# Mutating a minibinder against a DUF1877 domain-containing protein

The target was a DUF1877 domain-containing protein.

Target sequence: MGIRYYAYAFKADQAEQATADPASALSDDPFADAWGLEPGVDAGPATGVQRLSESDMLYLDKAWRHLQRVTAPVSGEPKRPAHRMFEGEPGWYGRPVERTLAPETMPEIAADLALLIDEDVADHVRSKPCFGDPDGEVDYVLDYLARAREFVAGLVETGRGMVYLIG

Starting binder sequence: MSEFYREMVEGFFRRAGRGESPQALIEYLKDRVERGKPSVKEQYLVFKELYERVKYDPELDEVVDEGNKAAMKAAREAR

The two are predicted to dock like this:
């Protein structure tokens, strides 16, 4: 199974636990969550029931690699805040990336995500080989970028942090 | 396990075993979802199984990726 991005919100009063043990904020079956199933719950109606709201969980599929590269540090410049939610290289160690971002960091990440220029992201995506249609790949990445913006803005509004998993 | 799930998974590998092109396999996955209108749980189970069985085949993993992307998009839009 290819490497995918999952993120889970945690409340401010859980920040110490999430920092000490990022796995405590993660699901046992993130792929089920991405499909809208709760782990261990019997089948509900197929498309009519969501187990986690979009405010509680972000799924970026494989679009995370494009977003990581677009936000990557430029030599001689400070790391941009949005890159913090895409950091990590799971293939180097054969282990997933699990990382906690405190509630206090979310406002600057949200602001920086809003500053990304969609056409710059599209240009980056077009510069890479893709299996299917390049314009379809651009739409795919931009759709997930919009979801990331919404998710992080929601964290800011509710004073929550996140743990993300790349694996 | 539903009959739809088993038929879709077994059909995929039968077609792959016959040497059908990656594009044909992607269209098979999309067509089965569109025509069969499987539940979210059925789709999760299908793609979970497909991923497990193709995990050492990079070309088929990409095919399954395209099928999964299309199915998830369709499921979200139906809401």
């Amino acid at each position: 199974m290819g490497i995918r991005y999952y993120a889970y919100a945690f409340k401010a009063d859980q920040a110490e636990q999430a920092t000490a043990d990022p796995a405590s904020a993660l699901s046992d079956d993130p792929f089920a969550d991405a499909w809208g199933l709760e782990p261990g719950v019997d089948a509900g109606p197929a498309t009519g029931v969501q187990r986690l709201s979009e405010s509680d969980m972000l799924y970026l599929d494989k679009a995370w690699r494009h977003l990581q590269r677009v936000t990557a540090p430029v030599s001689g410049e400070p790391k941009r805040p949005a890159h913090r939610m895409f950091e990590g290289e799971p293939g180097w160690y054969g282990r997933p990336v699990e990382r906690t971002l405190a509630p206090e960091t979310m406002p600057e990440i949200a602001a920086d995500l809003a500053l990304l220029i969609d056409e710059d992201v599209a240009d980056h995506v077009r510069s890479k080989p893709c299996f299917g249609d390049p314009d379809g790949e651009v739409d795919y990445v931009l759709d997930y970028l919009a979801r990331a913006r919404e998710f992080v803005a929601g964290l800011v509004e509710t004073g929550r942090g996140m743990v993300y998993l790349i694996g | 396990m539903s009959e739809f799930y088993r038929e879709m998974v077994e059909g995929f590998f039968r077609r792959a075993g016959r040497g059908e092109s990656p594009q044909a396999l992607i269209e098979y996955l999309k067509d089965r979802v569109e025509r069969g209108k499987p539940s979210v749980k059925e789709q999760y189970l299908v793609f979970k199984e497909l991923y497990e069985r193709v995990k050492y085949d990079p070309e088929l993993d990409e095919v399954v990726d395209e099928g999964n992307k299309a199915a998830m998009k369709a499921a979200r839009e139906a809401r």

All structures and outcomes here came from computational prediction rather than measurement, and real binding may differ.

## Design 1: V to A at position 40

The starting binder served as the first reference. Its V40, in helix 3, rested against the target's W35 and L37. With alanine there, the complex was predicted to form about as readily, so the reference stayed. A40 only grazed those residues, but the binder's A75 gained contact with W35, perhaps offsetting the loss.

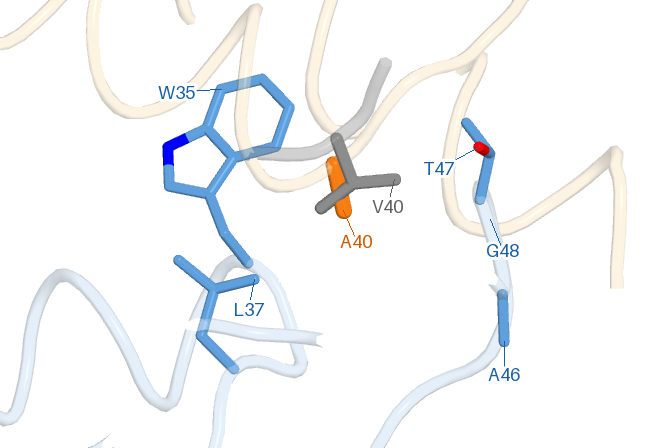
V to A at position 40 near target W35 and L37, with the old side chain gray, the new one orange and target residues blue. Each close-up shows one of several predicted models, with close polar atoms joined by dashes; the discussion ignores those that don't recur across predictions.

## Design 2: Q to E at position 43

The binder's Q43, also in helix 3, lay against target W35. Relative to the reference, glutamate made the predicted interaction weaker and was dropped. E43 still touched W35, but a charge is costly to shield from water, and probably suited this aromatic neighbor less than a neutral amide did.

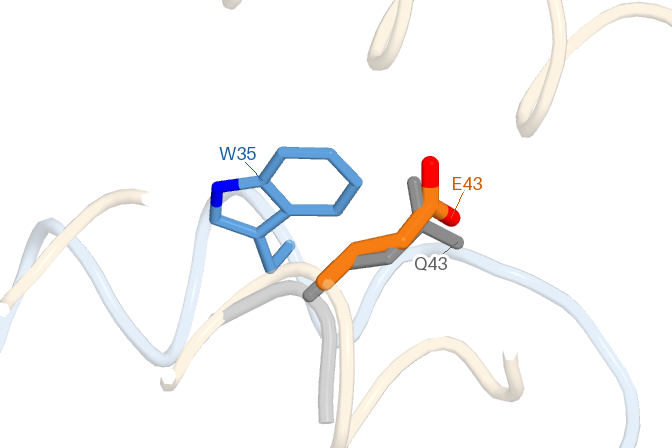
Q to E at position 43, beside target W35.

## Design 3: D to E at position 61

In helix 4, the binder's D61 formed a salt bridge with target K62. The glutamate variant was predicted to bind better and became the reference. E61 kept the bridge and added a hydrogen bond to the backbone of target G2. One extra methylene apparently let the acid reach both partners.

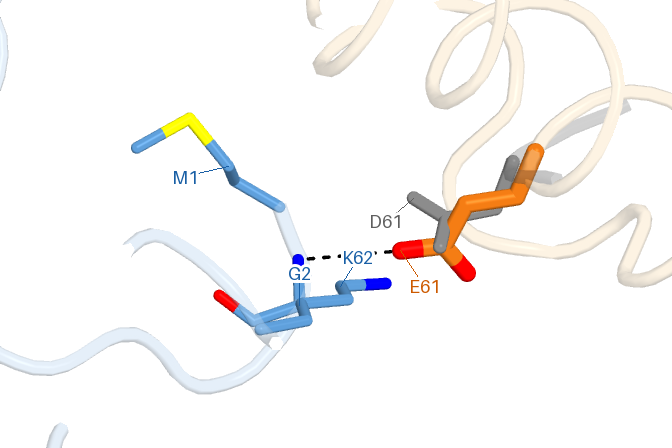
D to E at position 61, with target M1, G2 and K62.

## Design 4: E to Y at position 59

The binder's E59, in helix 4, only brushed target F131. Predicted binding remained comparable with tyrosine, which was not kept. Two aromatic rings can pack well together, but Y59 of the binder hardly reached F131 either.

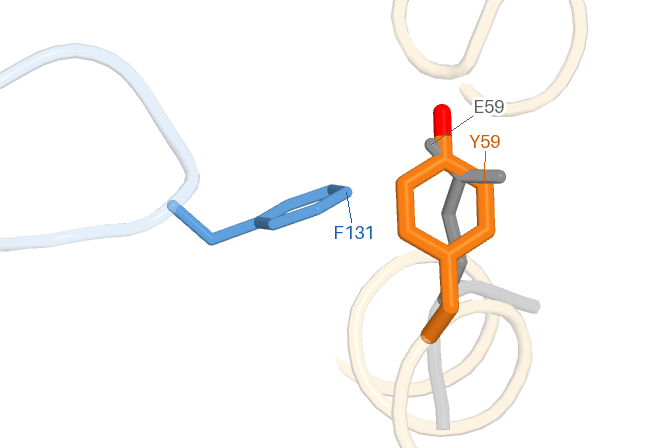
E to Y at position 59, near target F131.

## Design 5: E to D at position 62

Further along helix 4, the binder's E62 leaned on target F131. Aspartate left an equally good binder in the prediction, and the reference was unchanged. D62 still met the ring, suggesting that this contact did not need the longer side chain.

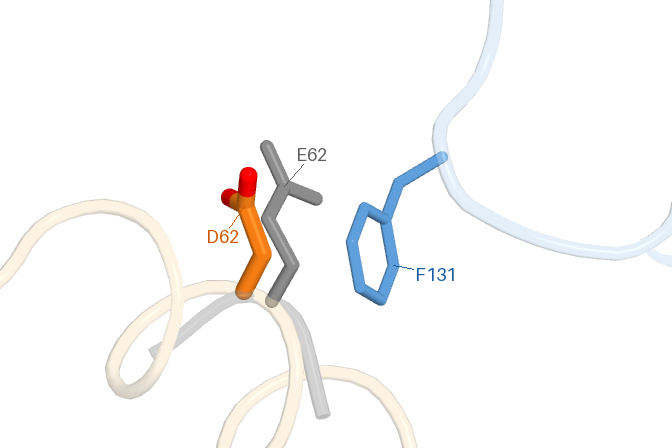
E to D at position 62, beside target F131.

## Design 6: Q to M at position 43

Here methionine replaced the binder's Q43, which contacted target W35. The variant was expected to equal the reference and was set aside. M43 packed against W35 too. Taken with design 2, this suggested that the site accepted neutral side chains, polar or hydrophobic, more readily than an acid.

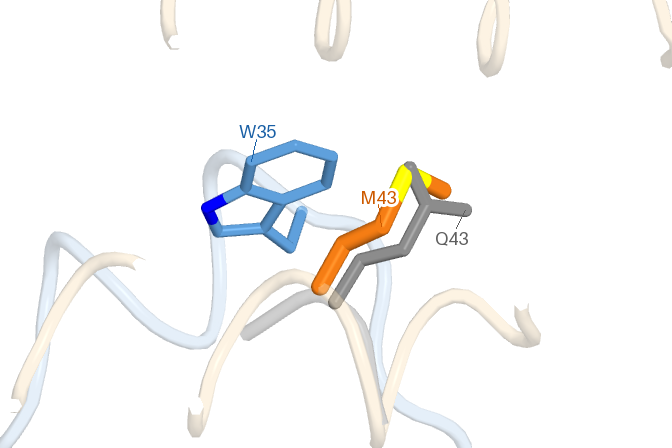
Q to M at position 43, beside target W35.

## Design 7: E to Q at position 62

This mutation removed the charge from the binder's E62, next to target F131. The complex was predicted to form as readily as before, so glutamate stayed. Q62 preserved the packing, although the binder's E61 lost its bridge to target K62. Charge at binder position 62 seemed to matter little.

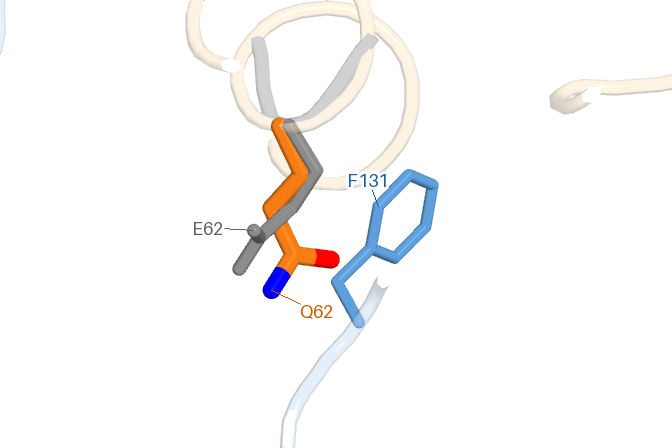
E to Q at position 62, beside target F131.

## Design 8: K to I at position 41

The binder's K41, in helix 3, made glancing contact with target L37 and A43. Isoleucine weakened the modelled interaction relative to the reference and was discarded. I41 packed against target D42 and T47, while the binder's V40 and Y44 exchanged target L37 for V41 and V49, respectively. The new contacts may have come at the cost of a better fit around L37.

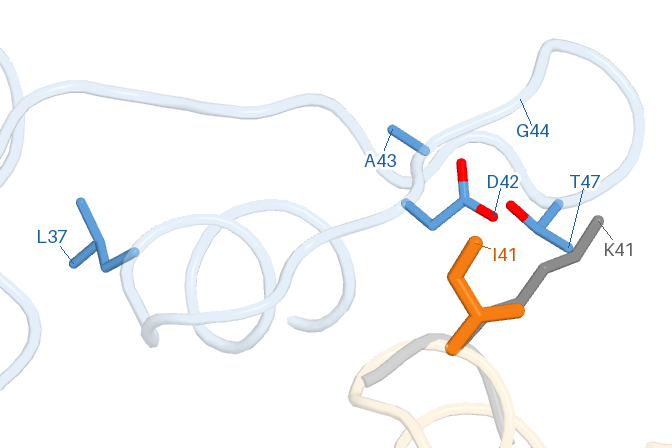
K to I at position 41, with target L37, D42, A43 and T47.

## Design 9: E to Q at position 59

Glutamine replaced the binder's E59, on the fringe of target F131. This variant was predicted to bind about equally well and was not adopted. Q59 was just as peripheral, which probably explained why acid, amide and aromatic ring all fared alike.

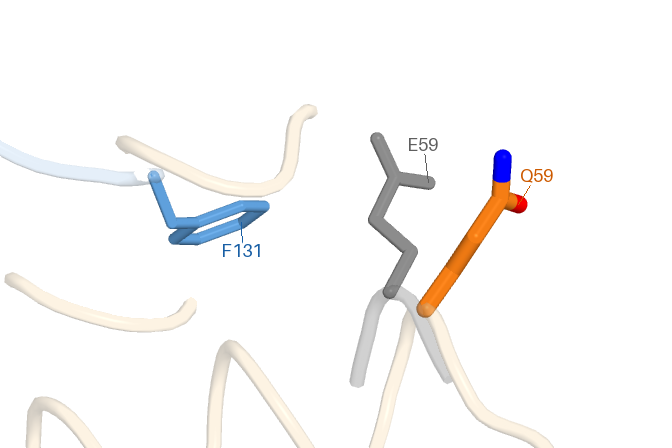
E to Q at position 59, near target F131.

## Design 10: E to A at position 66

The binder's E66, in helix 4, packed against target F131 but sat near the like charge of target E137. Predicted binding deteriorated with alanine, so E66 remained. A66 scarcely touched F131, and the binder also lost V63's contact with that ring and E61's bridge to target K62. These losses plausibly outweighed any relief from repulsion.

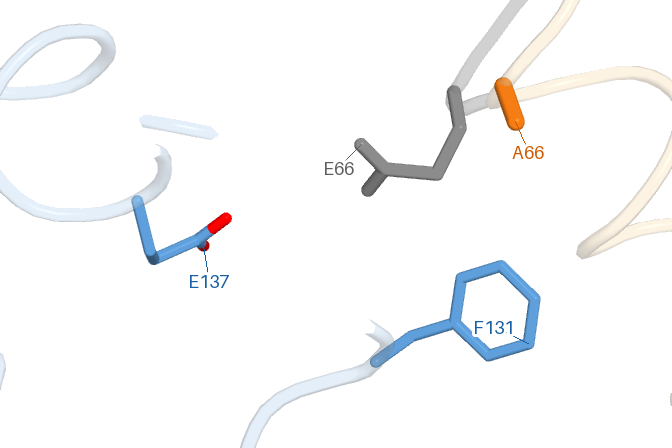
E to A at position 66, with target F131 and E137.

## Design 11: N to E at position 68

In the reference, N68 of helix 4 made only faint contact with target F31, W35, Y59 and D61. Glutamate gave a stronger predicted binder, which became the reference, now carrying E61 and E68. E68 formed a salt bridge with target R4 and a hydrogen bond with target Y59. Together these seemed to more than repay placing an acid near target D61.

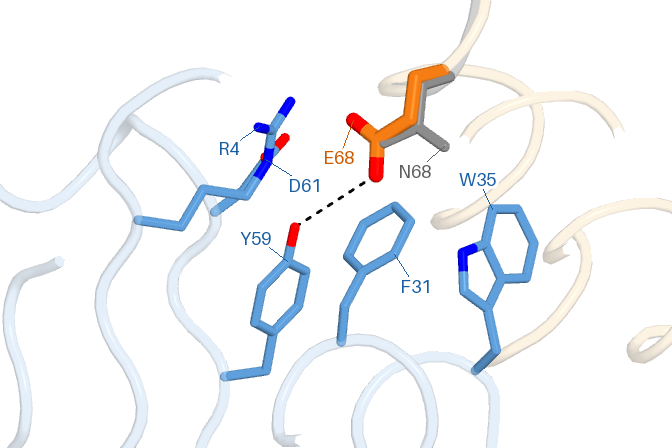
N to E at position 68, with target R4, F31, W35, Y59 and D61.

## Design 12: R to Y at position 79

The binder's terminal R79 hydrogen-bonded to the backbone of target A34 and W35, formed a salt bridge with target E54, and lay against the like-charged target R51. With tyrosine, the variant was expected to fall short of the reference and was dropped. Y79 retained only the packing on R51, so the lost polar contacts were a possible cause.

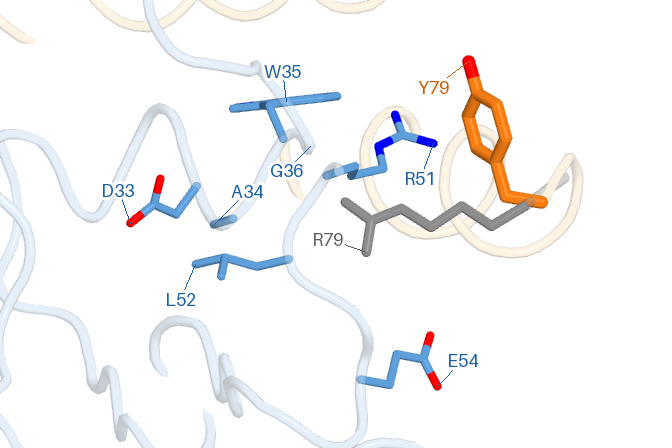
R to Y at position 79, with target A34, W35, R51 and E54.

## Design 13: V to A at position 40

The mutation from design 1 was repeated with E61 and E68 present. The binder's V40 still rested on target W35 and L37. This time the complex was predicted to form more readily, and the variant became the reference.

A40 again only grazed those residues, and the binder's R79 lost its bonds to target W35 and E54, so the contacts did not explain the gain. Those losses also cast doubt on the explanation for design 12. The broader lesson was that a mutation's predicted effect can depend on the rest of the sequence.

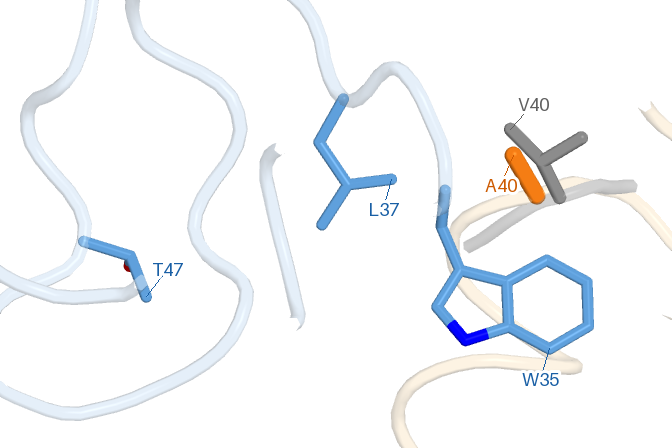
V to A at position 40, with target W35, L37 and T47.

## Design 14: R to L at position 76

The binder's R76, in helix 4, hydrogen-bonded to the backbone of target A34, paired with target E54, and lay against the like-charged target R147. Leucine made the predicted interaction neither stronger nor weaker, and arginine stayed. L76 packed against target Y144 and R147, while the binder's K73 gained a salt bridge to target D143. One set of contacts apparently substituted for another.

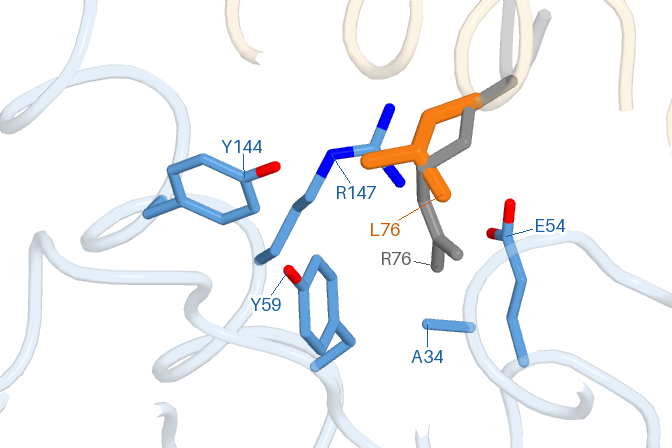
R to L at position 76, with target A34, E54, Y144 and R147.

## Design 15: E to D at position 68

The binder's E68 bonded to target R4 and Y59, close to target D61. The aspartate variant was predicted to bind far worse and was discarded. D68 kept the salt bridge to R4 and the unfavorable proximity to D61, but lost the hydrogen bond to Y59. Charge alone was evidently insufficient: of asparagine, aspartate and glutamate, only the longest bonded to both partners.

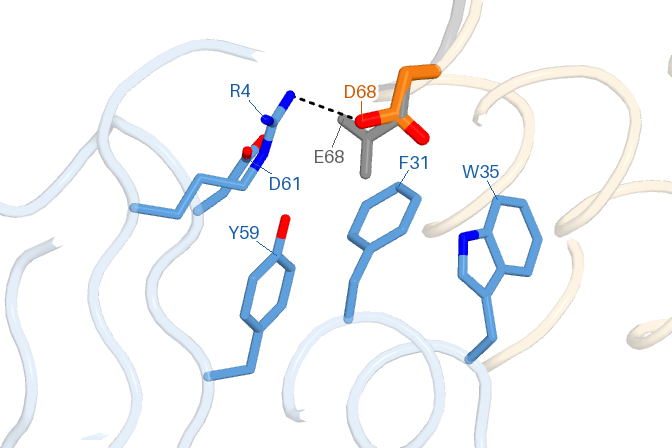
E to D at position 68, with target R4, Y59 and D61.

## Design 16: Y to A at position 51

The binder's Y51, in helix 3, packed against target M1 and R4 and hydrogen-bonded to R4. Modelled binding deteriorated with alanine, so tyrosine was retained. A51 touched only M1, and the binder's E61 lost its bond to target G2. The ring and hydroxyl probably helped hold the binder against the target's N-terminus.

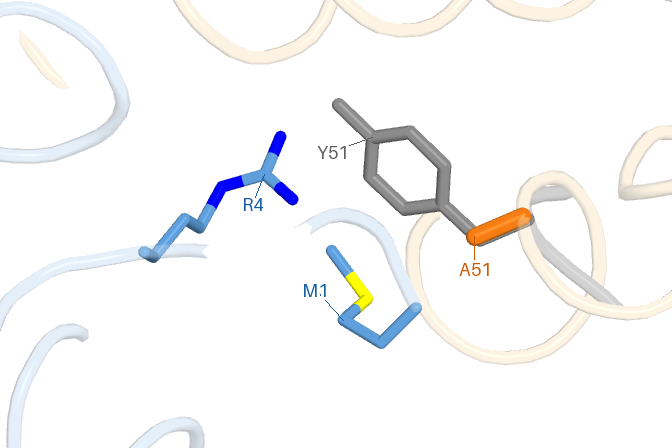
Y to A at position 51, with target M1 and R4.

## The final design

The best was design 13, which combined D to E at position 61, N to E at position 68 and V to A at position 40. It was predicted to bind far better than the starting binder, with a confidently modelled interface.

Final binder sequence: MSEFYREMVEGFFRRAGRGESPQALIEYLKDRVERGKPSAKEQYLVFKELYERVKYDPELEEVVDEGEKAAMKAAREAR

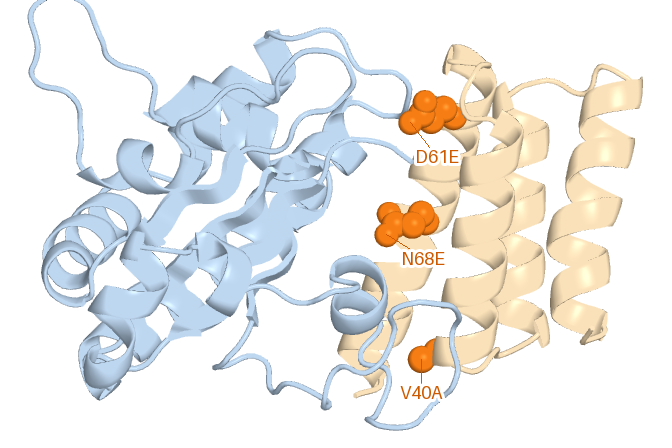
The final complex, with the target pale blue, the binder pale orange and the side chains that differ from the start as orange spheres.

## What this target wants from a binder

The predictions favored acids with enough reach around target G2, R4, Y59 and K62. That meant glutamate rather than aspartate at binder position 61 and especially 68, with tyrosine at 51 also engaging R4. The binder's D65 and K69 supplied further salt bridges, though neither was mutated.

The target's hydrophobic patch around F31 and W35 was covered by the binder's Y44, F47, A71, M72 and A75, also untested. Beside them, the predictions favored a neutral side chain at binder position 43 and, once E61 and E68 were present, alanine at 40. Binder positions 59, 62 and 76 tolerated every replacement tried.

The changes to avoid in the binder, according to the predictions, were an acid at 43, isoleucine at 41, tyrosine at 79, truncation to alanine at 51 or 66 and, above all, shortening the acid at 68.